# A minibinder interface on DNA polymerase III subunit chi

The binder covers a surface of the alphaproteobacterial DNA polymerase III subunit chi where a tryptophan-bearing loop lies among helices, mixing aromatic rings and prolines with acidic side chains. The binder is a 94-residue miniprotein, and each mutant is made from the incumbent, the best design so far. All structures and binding effects described here are computed, and none is measured.

Target sequence: MTDISFYHLIKRSLEHVLPKLLEKTLEAGGRAVIFASSEERVKEIDDLLWTYNPNSWLPHGTSKDGFTAEQPVWITCENDNANDASYLFLIDGIRLEQINGYKRIFDLFDGHDENAVIDARTRWTFYKEKGVQPTYWQEDENGKWAKAQ

Starting binder sequence: SLLEEINKVIQEAAEKGWTREELEKRLDEIKGLPPYYAQIVIFLAFIIPPPVKAEMAFDEDGRLIIILTDEKGNAYVARNSKELMEILEEIRRQ

Computed backbone of the complex, before any changes:
Amino acid sequence: MTDISFYHLIKRSLEHVLPKLLEKTLEAGGRAVIFASSEERVKEIDDLLWTYNPNSWLPHGTSKDGFTAEQPVWITCENDNANDASYLFLIDGIRLEQINGYKRIFDLFDGHDENAVIDARTRWTFYKEKGVQPTYWQEDENGKWAKAQ
Amino acid sequence: SLLEEINKVIQEAAEKGWTREELEKRLDEIKGLPPYYAQIVIFLAFIIPPPVKAEMAFDEDGRLIIILTDEKGNAYVARNSKELMEILEEIRRQ
Repeated sequence: MTDISFYHLIKRSLEHVLPKLLEKTLEAGGRAVIFASSEERVKEIDDLLWTYNPNSWLPHGTSKDGFTAEQPVWITCENDNANDASYLFLIDGIRLEQINGYKRIFDLFDGHDENAVIDARTRWTFYKEKGVQPTYWQEDENGKWAKAQ
Repeated sequence: SLLEEINKVIQEAAEKGWTREELEKRLDEIKGLPPYYAQIVIFLAFIIPPPVKAEMAFDEDGRLIIILTDEKGNAYVARNSKELMEILEEIRRQ
């Protein structure tokens, strides 16, 4: 049973939300893969995960690091689950064509970008037609994630 | 102690060349090991090149550090994952 969560990012940016969700994934004993739109985005996310918190030990890798199958967090623009992860993070508007094989899917999109919101709604509809009921999260006035749909 | 068990596993994995699955199985035998720390151990076991050795430790404030020892016996202390990678790069250049 795959759990799909859409994160409508307004107050906190991807750069603040993604590392925290990855920490929670590792705390739960999970492994994660991140699908990014390009090699440039892979590098940006890689740099983010090295620097977002100077006290953090968030293990991750990309194709330049090797040991793909052994990485707890893998960042790729090939859109493949090379590290055998059960937790998938979709950024940059990427649509997952086949949802089977993941325990949790996180779709993170920029709520300030009207086109990104429209595209996210299209992905939402696509997953619903596949028989999955996604959960929609949006920050309330206090910055707390609230279930909106 | 938990730390002694963790460091024994790190050393054994490097010496025996365990697969990820073998290492995970061994880590599951350690009582009280937080899953996050198990993921760090898995990462260390594969990213740190022999003959460099790694030890997990905690400073006086309870923050995680990794102690690396190179082939010559020099010791380095990493206080976060960025420092770890910088030290490994420095060791590689020697």

## Helix 3 and the proline-lined surface

The first mutant is F43->T + F46->H, both in binder helix 3. F43 rests on target P59, Q71 and P72, and F46 on target F67 and E70. Placed in the incumbent, the pair shifts predicted binding very unfavorably. The complex cannot be modelled reliably, though losing both phenyl rings plausibly removes needed nonpolar surface.

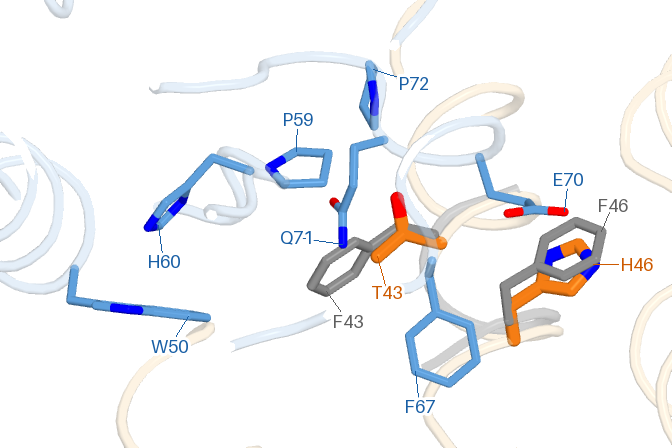
F43->T + F46->H near target P59, F67, E70 and P72, with old side chains gray, new ones orange and target residues blue. Each close-up shows one of several predicted models, with close polar atoms joined by dashes; only those that persist from model to model count as bonds in the text.

In I40->L + F43->H + M85->Q, F43 changes along with I40, which touches target W57, and helix 4 residue M85, which touches target W50. Predicted binding after these swaps is reduced. L40 and Q85 keep their tryptophan partners, while H43 retains target P59 and hydrogen-bonds to Q71 but leaves P72. The smaller, polar ring may cover this surface less well, although its effect is not isolated.

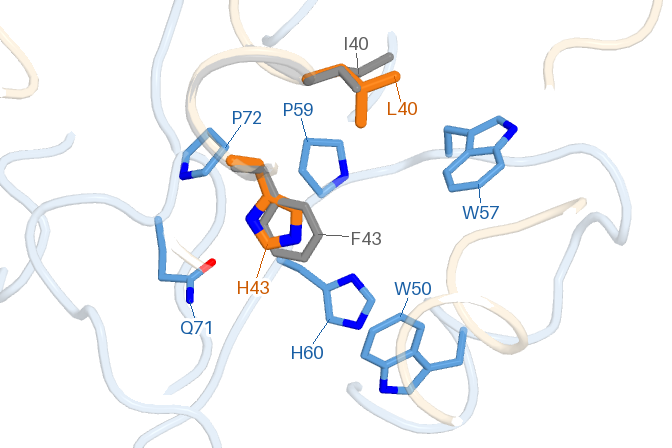
F43->H and I40->L beside target W57, P59, Q71 and P72.

F43->Y + M85->R again alters the ring on the target prolines and the methionine on target W50. This variant probably binds the target better, and it becomes the incumbent. Y43 and R85 keep the same partners, and binder P35 gains target G29. Both swaps may preserve packing while offering water a polar tip, but the contacts do little to explain the gain.

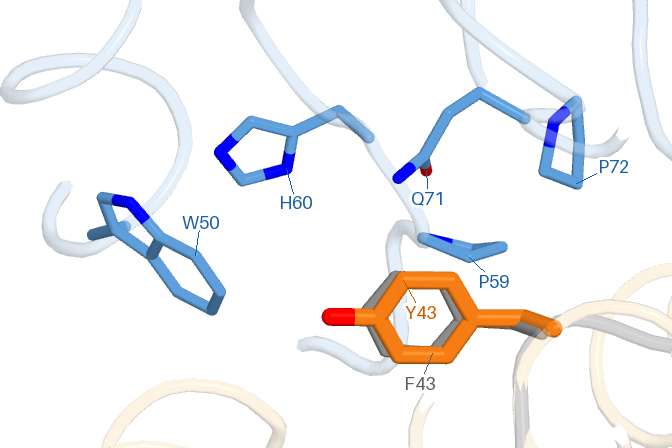
F43->Y against target P59, Q71 and P72.

## The target's tryptophan loop and its flanks

R79->I + N80->L changes a binder loop, where R79 only grazes target W57 and N80 touches target P54 and N55, hydrogen-bonding to the P54 backbone. The pair likely disfavors complex formation to a large degree. No dependable arrangement emerges, but leucine cannot make asparagine's side-chain hydrogen bond, which may contribute.

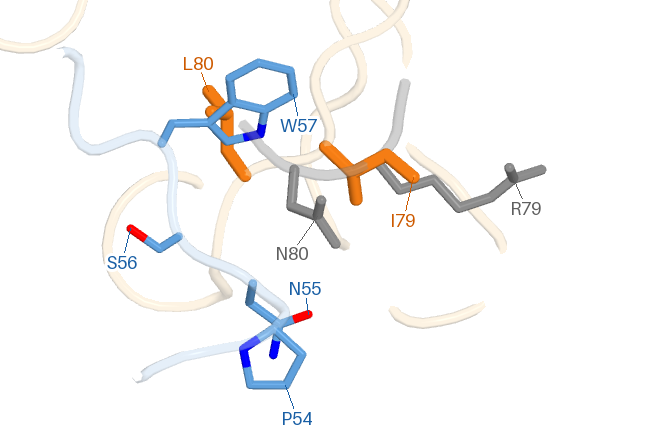
R79->I + N80->L laid onto the incumbent's pose, near target P54, N55, S56 and W57.

Y43->K + R85->V replaces the ring on target P59, Q71 and P72 and the arginine on target W50. These swaps move computed binding sharply in the unfavorable direction and leave the binder's placement uncertain. Lysine lacks a flat face for the prolines, and valine may be too short to cover the tryptophan.

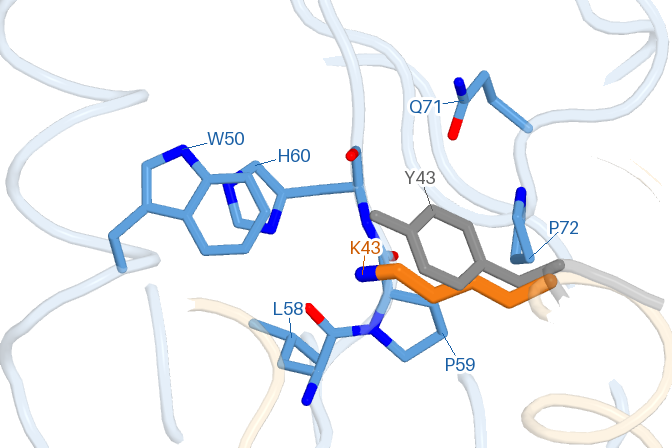
Y43->K superimposed on the incumbent's pose, beside target P59, Q71 and P72.

Y36->V + L64->E concerns two binder residues that both touch and hydrogen-bond to target W57: L64 through its strand backbone, and Y36 while also lying on target E23, L26 and E27. Binding is expected to be greatly reduced. Without a trustworthy model, lost ring packing and a charge beside the tryptophan are both possible causes.

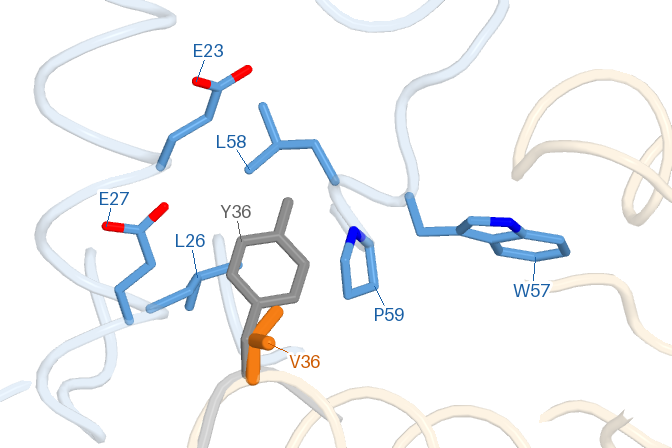
Y36->V among target E23, L26, E27 and W57.

R20->V + N80->K pairs the loop asparagine on target P54 with an arginine in binder helix 2. R20 touches target E70 and the like-charged R31, hydrogen-bonds to the target A69 backbone, and forms a salt bridge with target D84. The variant probably binds far worse, and its bound geometry is unresolved. Valine can supply none of arginine's polar interactions, which may outweigh any relief of repulsion.

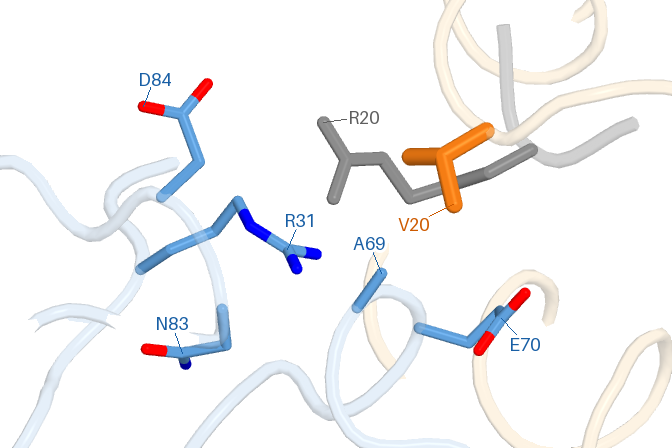
R20->V near target R31, A69, E70 and D84.

Y36->L + R85->H changes the tyrosine spanning target E23, L26, E27 and W57, and the arginine on target W50. The combination likely disfavors complex formation. L36 reaches only target L26, while H85 still meets W50. New contacts elsewhere, including binder I47 on target F67, apparently fail to offset losses such as the tyrosine's link between target helix and loop.

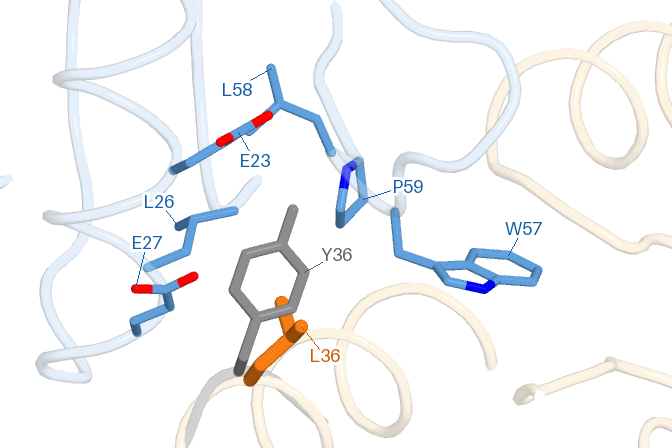
Y36->L facing target E23, L26, E27 and W57.

## The patches around target F67 and L26

In Q39->L + F46->Y + L64->M, the outgoing Q39 touches target L26 and P72, F46 touches F67 and E70, and L64 lies against W57. Introduced into the incumbent, the swaps cause a large unfavorable shift in modelled binding. M64 preserves its interactions, but L39 trades target P72 for G29, Y46 loses target F67, and binder Y36 slips off target E23 and E27. The cost may be spread along helix 3.

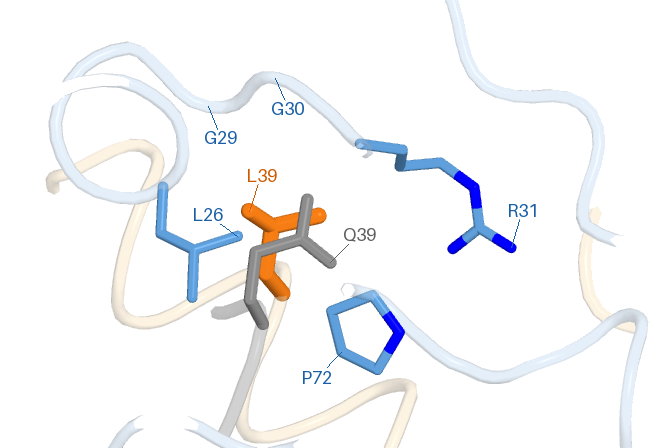
Q39->L beside target L26, G29 and P72.

R20->K + F46->H + L84->I alters the salt bridge to target D84, the ring on target F67 and E70, and binder L84, which touches target W57. Predicted binding is much reduced, with no credible bound structure. Keeping the charge at position 20 and the hydrophobicity at 84 is not enough here, although histidine at 46 could itself be responsible.

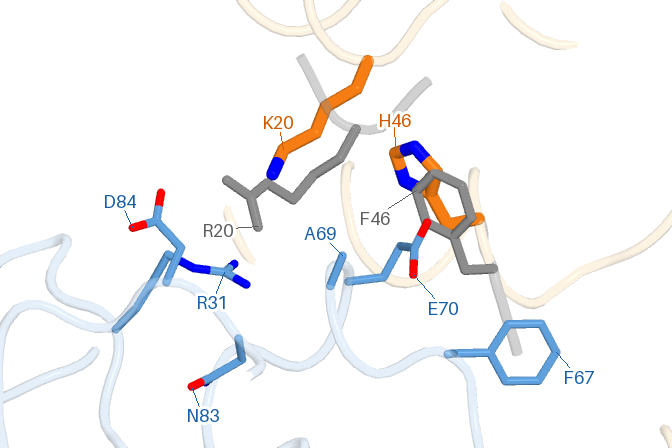
R20->K and F46->H with target R31, F67, E70 and D84.

F46->T + R79->F + L84->Q changes the same ring on target F67, plus two binder neighbors of target W57, the glancing R79 and the packed L84. This mutant probably binds far worse. Its contacts cannot be assigned, but polar residues at 46 and 84 would presumably suit these aromatic target surfaces poorly.

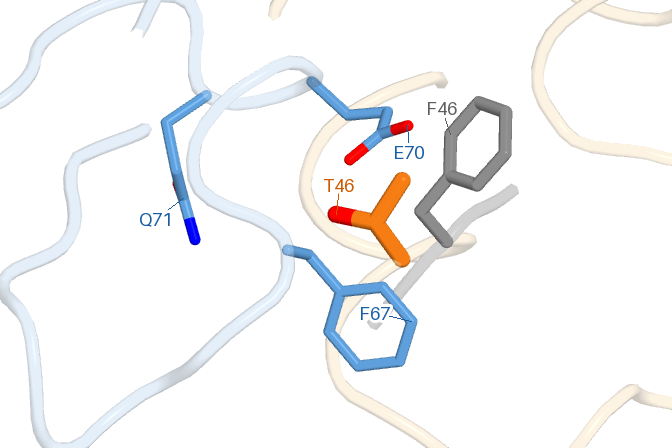
F46->T laid onto the incumbent's pose, near target F67, E70 and Q71.

In L3->M + Q39->H + S81->T, L3 has no persistent target contact, Q39 touches target L26 and P72, and S81 touches target W50 and W57 while hydrogen-bonding to S56. The set likely favors complex formation, and all three swaps are carried forward. H39 keeps both partners, adding target G29 and a hydrogen bond to the G30 backbone. T81 keeps target W50 and the main-chain bond to S56, exchanges W57 for L58, and bonds to the L58 backbone. Binder I47 gains target F67, while Y43 loses target Q71 and P72. A closer fit to the target backbone may explain the gain, though no single swap can be credited.

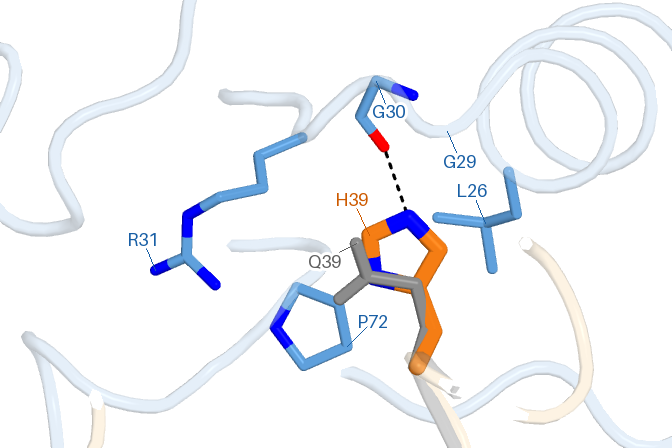
Q39->H against target L26, G29, G30 and P72.

## The binder strand beside target W57

Y36->H + L64->M + N80->P changes residues that hydrogen-bond to the target loop, Y36 and L64 at W57 and N80 at P54. In the new incumbent, these swaps shift predicted binding very unfavorably. The binder moves: H36 only brushes target L26 and E27, M64 and P80 touch target W57 without the former hydrogen bonds, and binder R20 loses target A69, E70 and D84. The loop hydrogen bonds may therefore help position the whole binder.

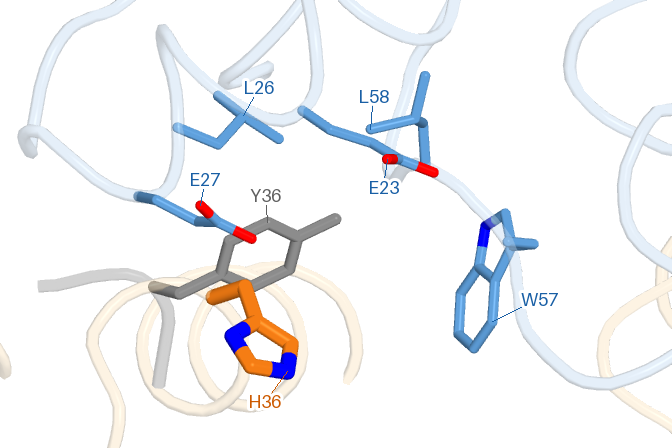
Y36->H near target L26, E27 and W57.

D28->S + I66->V combines a helix 2 residue that has no lasting target contact with a strand residue lying on target W57. Computed binding after the swaps is improved, and this mutant becomes the incumbent. V66 still touches the tryptophan, and binder Y43 regains target Q71 and P72. The smaller side chain may let the surfaces settle together, but an indirect effect of removing the aspartate is also possible.

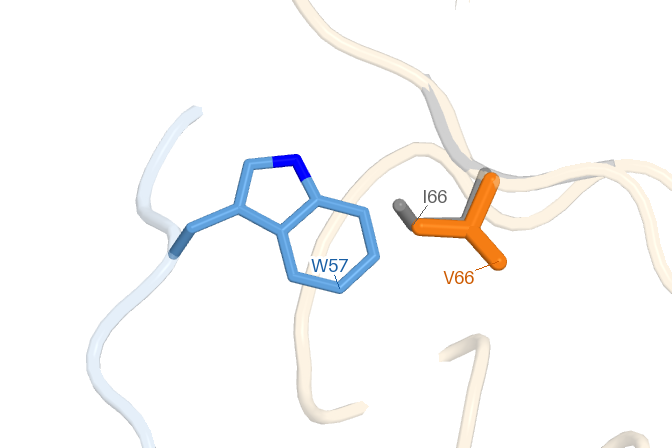
I66->V beside target W57.

## The contact face of helix 3

Y36->N + F46->R replaces the tyrosine bridging target E23, L26, E27 and W57, and the phenylalanine on target F67 and E70. The variant probably binds much worse. N36 retains only target L26 and E27, and R46 forms a salt bridge with target E70 but leaves F67. Charge pairing seems unable to repay the lost aromatic packing.

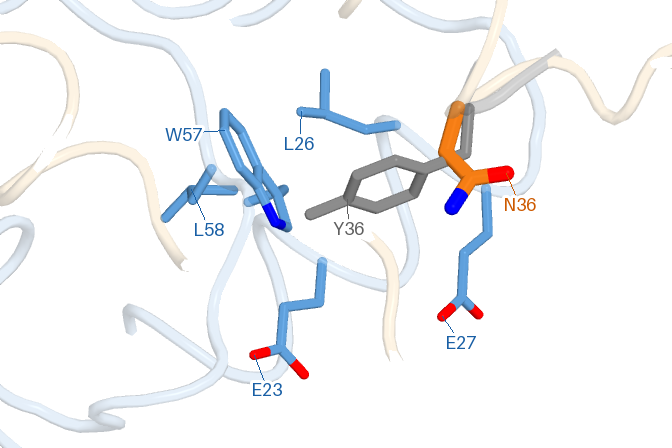
Y36->N among target E23, L26, E27 and W57.

H39->Q + R85->M restores two starting residues, replacing the histidine on target L26, G29 and P72 and the arginine on target W50. The reversion likely disfavors complex formation. Q39 keeps the hydrogen bond to target G30 but loses G29, M85 still meets target W50, and binder T81 loses target P59. That hydrogen bond alone therefore seems insufficient, and the advantage may lie in histidine's ring, in arginine, or in both.

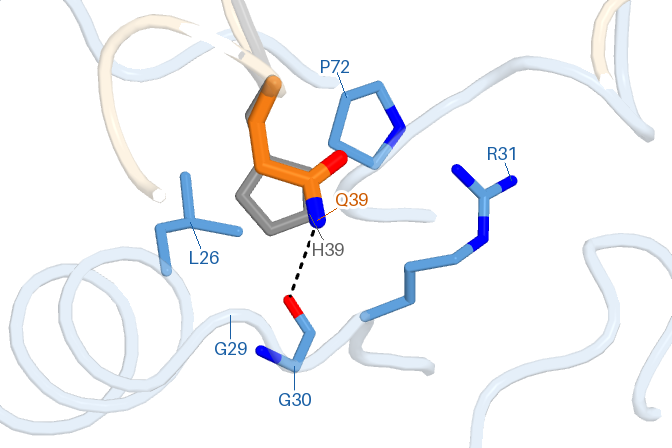
H39->Q beside target L26, G29, G30 and P72.

Y36->F + F46->L alters the tyrosine bonded to the target W57 backbone and the ring on target F67 and E70. Together they shift expected binding far in the unfavorable direction. F36 keeps its packing partners and adds target L58, but lacks the hydrogen bond. L46 loses target F67, and binder H39 and Y43 also shed contacts. Either the missing hydroxyl or the missing ring could account for the result.

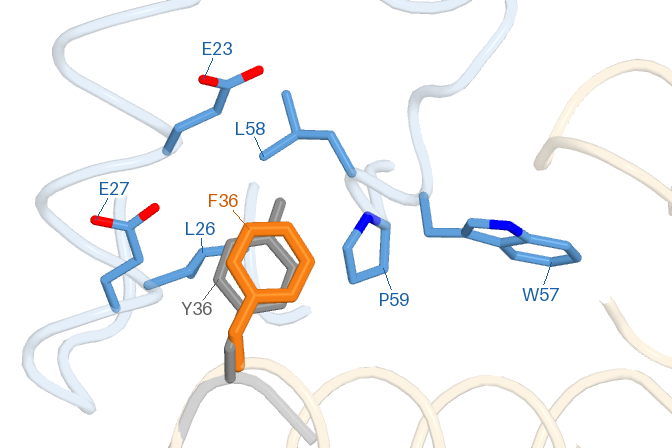
Y36->F against target E23, L26, E27, W57 and L58.

H39->F + N80->I replaces residues that hydrogen-bond to the target backbone at G30 and P54, respectively. Predicted binding is greatly reduced, and no reliable complex is obtained. Neither new side chain can donate a hydrogen bond, which suggests that nonpolar bulk is a poor substitute at one or both sites.

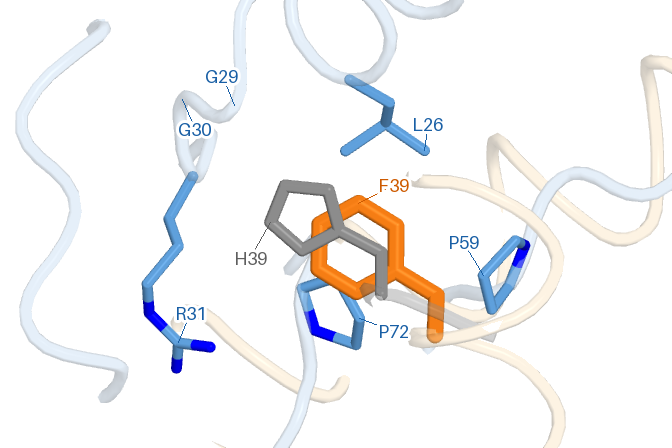
H39->F overlaid on the incumbent's pose, near target L26, G29, G30 and P72.

## The interface as a whole

The best design carries L3->M + D28->S + Q39->H + F43->Y + I66->V + S81->T + M85->R and is predicted to bind far better than the start, with a confidently modelled interface.

Final binder sequence: SLMEEINKVIQEAAEKGWTREELEKRLSEIKGLPPYYAHIVIYLAFIIPPPVKAEMAFDEDGRLIVILTDEKGNAYVARNTKELREILEEIRRQ

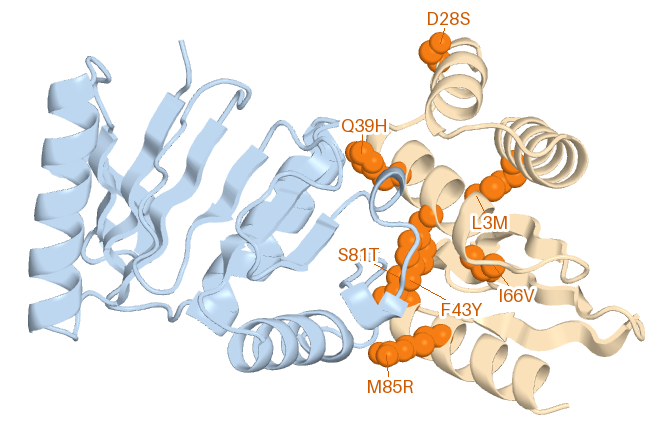
The final complex, with the target pale blue, the binder pale orange and side chains that differ from the start shown as orange spheres.

The predictions favor a binder that surrounds target W57 with aliphatic side chains, here I40, L64, V66, A78 and L84, and presents a row of rings along helix 3. Binder Y36 links the target helix to the W57 backbone, H39 fits target L26 and G29, Y43 covers target P59 and P72, and F46 meets target F67. Around this core, the favored binder residues are arginine at 20 for target A69 and D84, asparagine at 80 for the target P54 backbone, and threonine at 81 and arginine at 85 against target W50.

Because every mutant combines swaps, these preferences remain inferences. The predictions argue against replacing binder R20, Y36, F46 or N80, even with similar residues, against a nonaromatic residue at 43, and against polar side chains at 64 or 84. They favor modest adjustments that preserve both the aromatic packing and the hydrogen bonds to the target backbone.